# Mutations in a minibinder against an ABC transporter ATP-binding protein

A single arginine stands out among the largely hydrophobic β-strands of this site. The target is an ABC transporter ATP-binding protein from Inconstantimicrobium porci, possibly just one domain of it. All structures and binding outcomes here are computed, the outcomes being judged from the modelled interfaces, and nothing is measured.

Target sequence: MEKIIRVNNLIFGGERGLYWRLSAEENMKYFGDLYRIPDEELKQRIPYLIDIVGLSGREKEKVENFSKGMKQRLQIARSLINKPEVLFLDEPTIGLDPVGARELRSIILKLKSIGTTVILTTHYMYEAYELCDRIALINKGEVIDVDTSRNLKIKYIGNGELFGLYNY

Starting binder: DKYKEINKLITELFKEGGNPEVISKLAKLMSYKSFKKLVIAIGVLQGLNKSEIEKLLNLSKEELAERLKEIFKKGIKKPKIVFLIEQ

The 87-residue binder has four helices and a C-terminal strand. Mutations always refer to the binder, and each variant is built on and compared with the incumbent, the best design up to that point.

## N7S/A41E/P79L/L84M

N7 in helix 1 grazes target F12 and G13, A41 in helix 3 rests on target I119, and loop residue P79 brushes target T117. L84, in the strand, contacts target T122, M125, A128 and I135. The variant is predicted to bind far more weakly and is dropped. No reliable bound structure emerges. A charge against target I119 may be costly, but the four mutations cannot be separated.

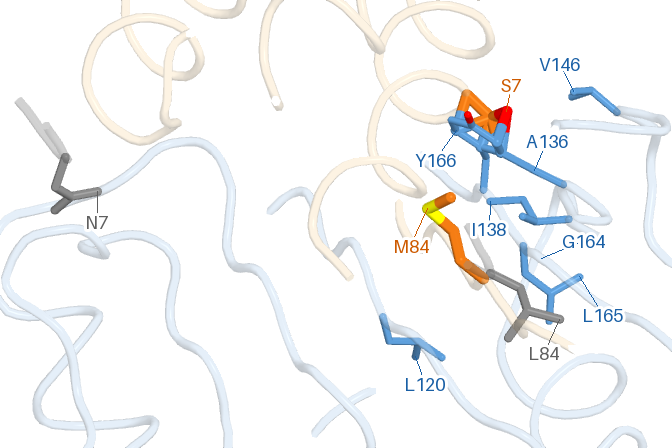
L84M and N7S with target residues including L120, A136 and I138; old side chains are gray, new ones orange and target residues blue. Throughout, dashed lines are the polar contacts of just the one model drawn; some don't hold up in repeat predictions, and the text doesn't count them.

## I81T

Strand residue I81 lies against target R134. Predicted affinity is essentially unchanged with threonine, and the incumbent stays. T81 meets target K112, V118 and C132 and hydrogen-bonds with target L131, D133 and R134. These bonds may only offset the loss of hydrophobic surface.

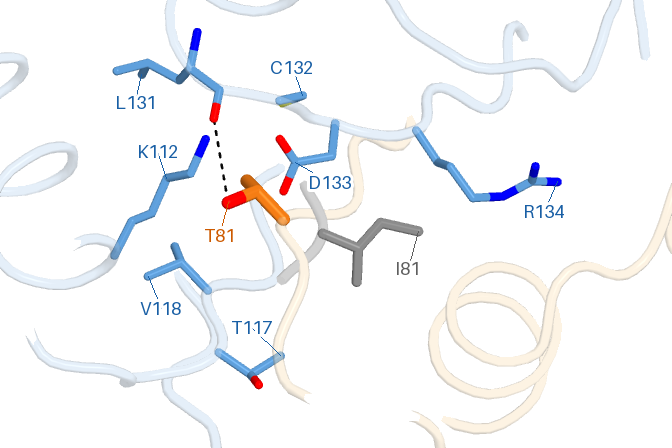
I81T with target K112, V118, C132 and R134.

## I85V

Further along the strand, I85 contacts target T121. Valine is predicted to strengthen binding, and this variant becomes the incumbent. V85 sits against target M125 and L137 and forms backbone hydrogen bonds with target A136 and I138, while binder I40 gains contact with target I138 and V143. Valine retains the β-branching that suits a strand, and its smaller size probably lets the backbones pair more closely.

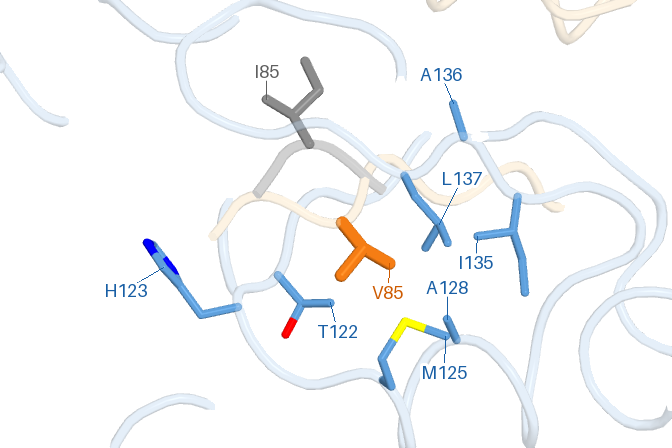
I85V with target M125, A136 and L137.

## F83A

In the new incumbent, the ring of strand residue F83 is surrounded by target L120, T122, E127, A128, L131, C132 and I135. The alanine variant is expected to be a much stronger binder and is carried forward. A83 touches only target L120 and C132, but retains the backbone bonds to target R134 and A136. Binder V82 and Q87 gain contacts with target R134 and N139, respectively. The ring's many neighbours may have reflected crowding, which a methyl group relieves.

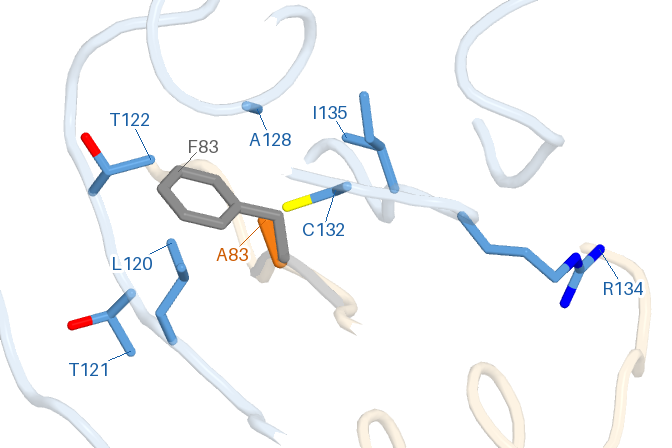
F83A with target L120, A128, C132 and I135.

## N7E/P20K/Y32K/K77I

N7 now skims target V7, N8 and N9. P20 in helix 2, Y32 in helix 3 and loop residue K77 make no lasting contact. Predicted affinity is higher, and all four mutations join the incumbent. E7 forms a salt bridge with target R6 and a hydrogen bond with target Y35. I77 only brushes target T117, and both new lysines stay off the interface. Charge pairing is the most visible explanation, although no variant tests it alone.

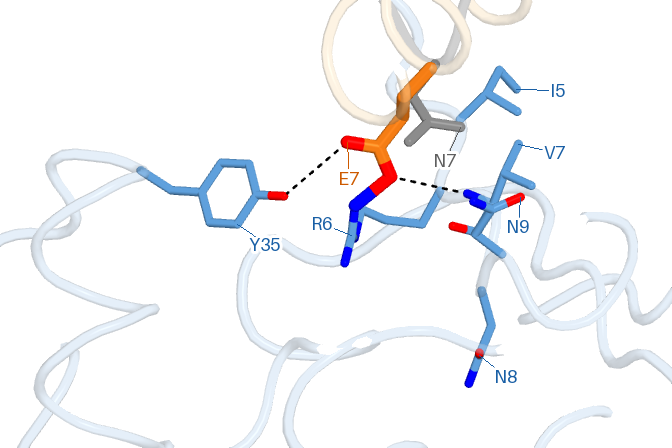
N7E with target R6 and Y35.

## V44W

V44 in helix 3 lies against target R134 and hydrogen-bonds to it through the backbone. Tryptophan is predicted to weaken binding sharply and is not kept. The complex can no longer be modelled with confidence, probably because the indole does not fit where this helix meets the target.

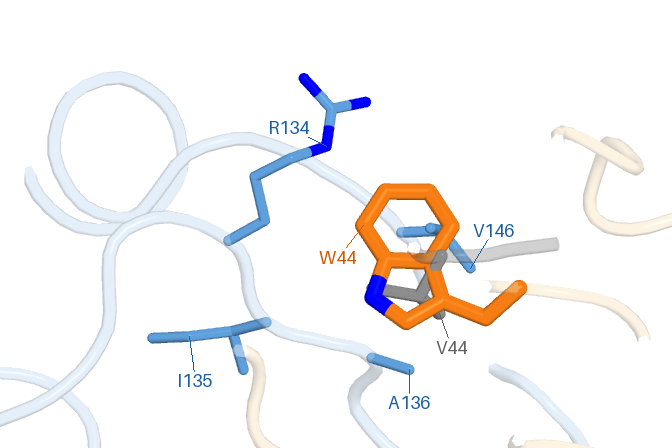
V44W with target R134, A136 and V146.

## L38M/I40L/L45Y/K80H

In helix 3, L38 contacts target F88, I40 contacts target I138 and V143, and L45 contacts target T117. The backbone of strand residue K80 bonds with target T117 and V118. A much weaker binder is expected, so the incumbent stands. M38 and L40 only graze target F88 and I138, whereas Y45 adds target I119 and H80 reaches target K112 and D133. Binder M30 and S34 lose target F12. New salt bridges elsewhere apparently cannot make up for looser hydrophobic packing.

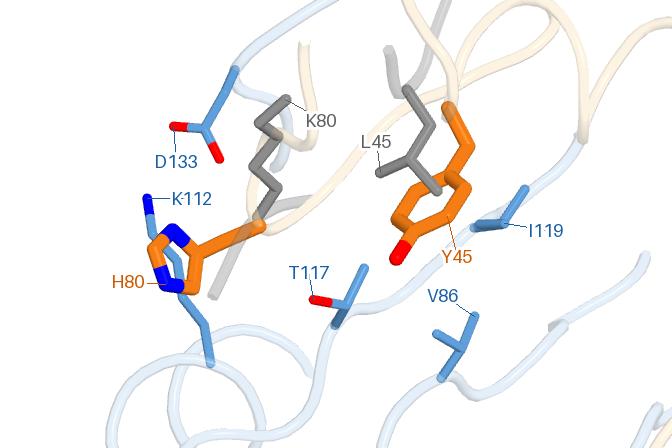
K80H and L45Y with target K112, T117, I119 and D133.

## A83N

A83 faces target L120 and C132 from the middle of the strand. With asparagine, predicted affinity is far lower, and alanine stays. N83 preserves the backbone bonds and also reaches target A128, but binder P79 and V82 lose packing contacts. The amide is probably too large and too polar for this mostly nonpolar space.

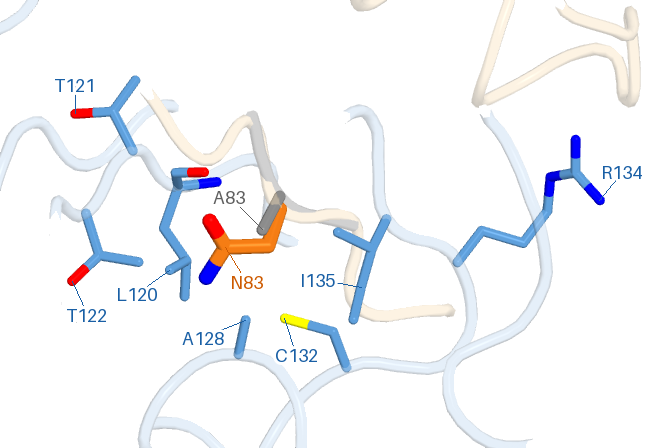
A83N with target L120, A128 and C132.

## I40L/A41L/L48E/I53L

I40 rests on target I138 and V143, and A41 on target I119. The backbone of loop residue L48 bonds to target R134, while I53 in helix 4 contacts target V146. Together the mutations are predicted to weaken binding greatly, and none is retained. E48 and L53 keep their partners and L41 adds target F88, but L40 disengages. Binder F14 loses target I5, and binder M30 and S34 lose target F12. Extra bulk at 41 may displace helix 3, though I40L could also contribute.

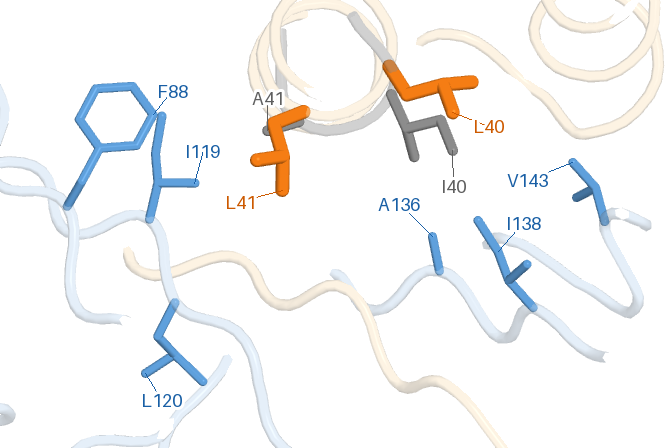
A41L and I40L with target F88, I119, I138 and V143.

## G47T/K78H/A83T/E86S

Loop residues G47 and K78 lightly touch target R134 and T117, respectively. In the strand, A83 faces target L120 and C132, and the E86 backbone bonds with target T122 and H123. This variant is expected to be a weaker binder and is set aside. T47 settles against target R134, H78 changes little, and S86 contacts target I138 but loses the bond to target H123. T83 hydrogen-bonds to the backbone of target L120 and adds target A128 and I135. Crowding at 83 would fit the earlier results, but is not isolated here.

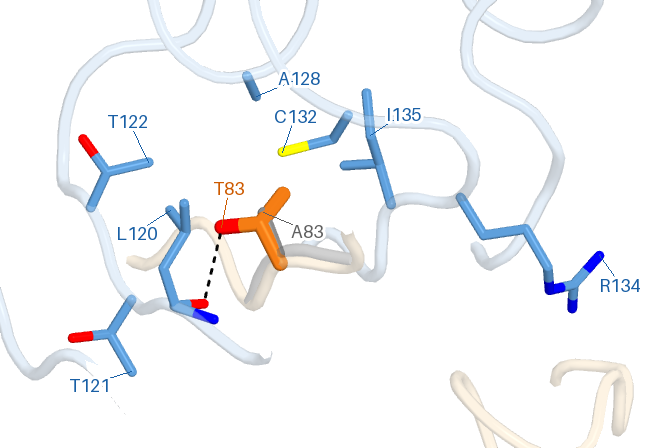
A83T with target L120, A128, C132 and I135.

## F14Y/I40F/L84W/Q87D

F14 in helix 1 contacts target I5, V86 and F88, and I40 contacts target I138 and V143. L84 pairs with the backbone of target L120 and T122 and touches target I138, with which terminal Q87 forms a backbone bond. Predicted affinity is much lower, leaving the incumbent in place. Y14 loses target I5 and F88, F40 shifts toward target A136 and V146, and D87 loses the backbone bond. W84 keeps its pairing and adds target I119 and T121. The larger side chains may disturb the seating of the helices.

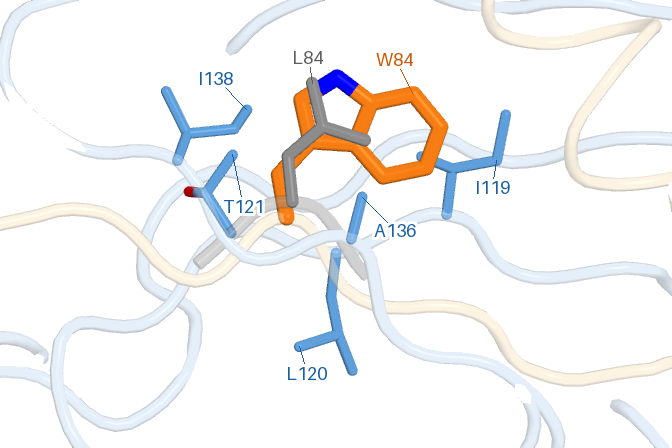
L84W with target I119, T121 and I138.

## T11M/S34L/V82N/L84T

T11 in helix 1 and S34 in helix 3 hydrogen-bond to the backbone of target I5 and I11, respectively. Strand residue V82 contacts target I119 and R134, and L84 contacts target I138. The combination is predicted to weaken binding severely and is discarded. M11 and L34 lack hydroxyls, and both hydrogen bonds disappear. N82 keeps its backbone pairing but loses its packing, while T84 retains the old contacts. Putting nonpolar groups at polar contacts, and the reverse, probably explains the decline.

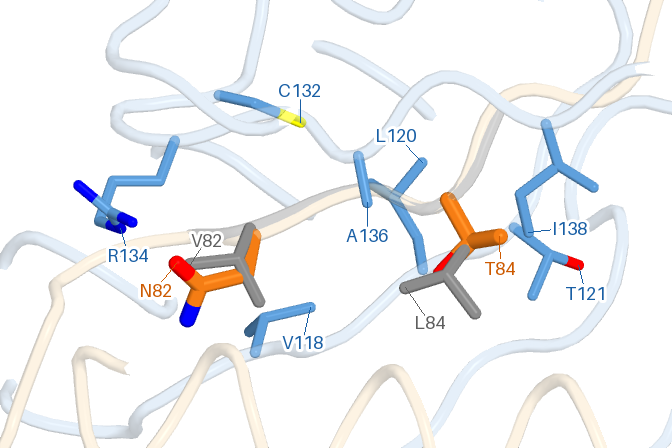
V82N and L84T with target V118, L120, R134 and I138.

## Y3L

Y3, near the start of helix 1, leans on target F12. Leucine leaves predicted affinity about level, and tyrosine is kept. L3 has no persistent partner, suggesting that this aromatic contact contributes little.

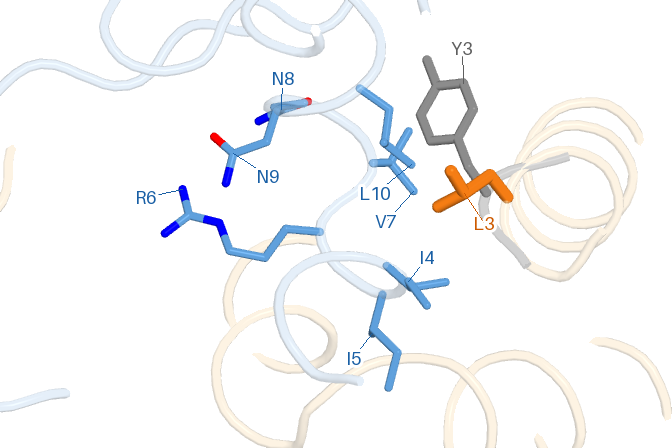
Y3L with target residues I4 through L10.

## G75Y

Loop residue G75 grazes target K3. The tyrosine variant is expected to bind about as well and is not adopted. Y75 makes the same glancing contact, so its ring probably remains mostly in solvent.

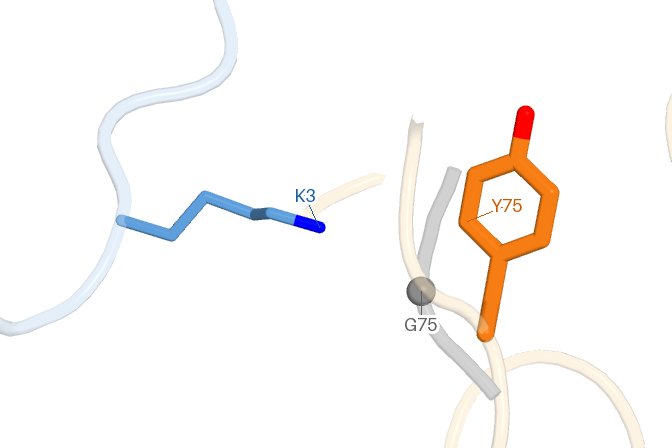
G75Y with target K3.

## L57I

L57 in helix 4 makes marginal contact with target V143. No appreciable change in binding is predicted, and the incumbent remains. I57 loses that contact, which appears dispensable.

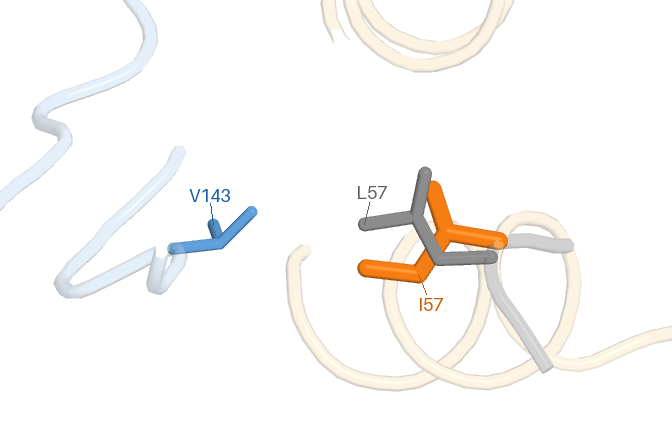
L57I with target V143.

## K36L/L45F/P79F/I81L

In helix 3, K36 hydrogen-bonds to the backbone of target G141, and L45 contacts target T117. P79 rests on target K112 and G115. I81 now nestles among target I108, L109, K112, V118, L131 and C132, with backbone bonds to target D133. Predicted affinity falls steeply, and the mutations are not kept. L36 loses the hydrogen bond, F45 adds target V86 and I119, F79 moves to target R134, and L81 makes only faint contacts. The start of the strand seems to be dislodged, though no single mutation can be blamed.

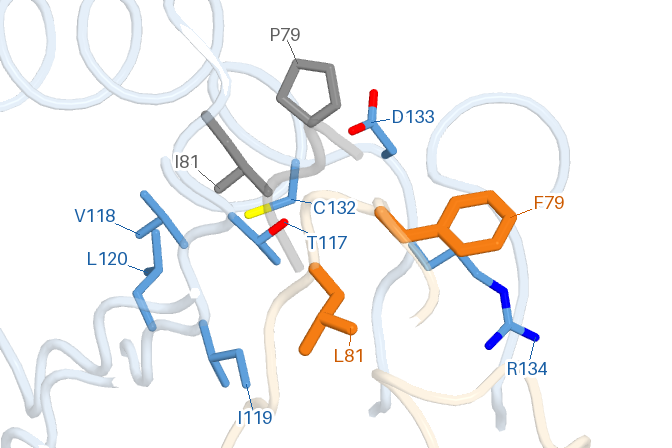
I81L and P79F with target V118, C132, D133 and R134.

## The resulting design

The best design overall is N7E/P20K/Y32K/K77I/F83A/I85V. Its interface is modelled with confidence, and it is expected to be a much stronger binder than the starting design.

Final binder: DKYKEIEKLITELFKEGGNKEVISKLAKLMSKKSFKKLVIAIGVLQGLNKSEIEKLLNLSKEELAERLKEIFKKGIIKPKIVALVEQ

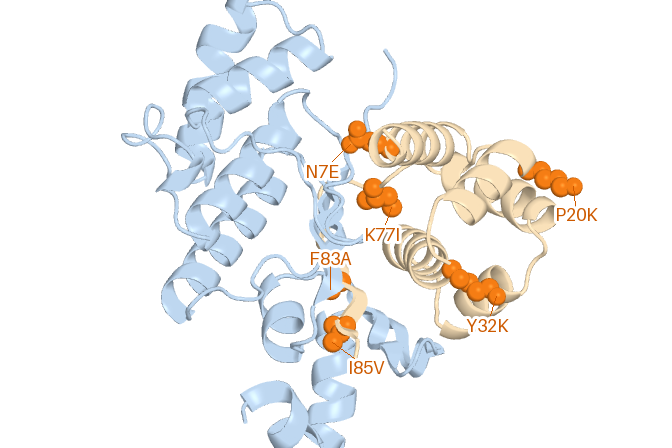
The whole final complex, with the target pale blue, the binder pale orange and side chains that differ from the start as orange spheres.

## What the target wants from a binder

The predictions favor a binder strand, residues 80–87, whose backbone pairs with target V118–T122 on one side and D133–I138 on the other. The clearest preferences are for alanine at 83, facing target L120 and C132, and valine at 85, beside target M125 and L137. Binder I81, V82 and L84 supply hydrophobic packing, although threonine is tolerated at 81 in the starting design.

Around the strand, the predictions favor compact valine at 44 against target R134. Less certainly, because the evidence comes from combined mutations, they favor alanine at 41, aliphatic L38, I40 and L45, proline at 79 and phenylalanine at 14. The same caution applies to the hydrogen-bonding T11, S34 and K36, and to an acid at 7 facing target R6. Binder positions 3, 57 and 75 tolerate the changes tried.

The models argue against bulk at 44 and large or polar side chains at 83. They also warn against pursuing extra contacts for their own sake, since the largest predicted gain in affinity comes from trimming a side chain.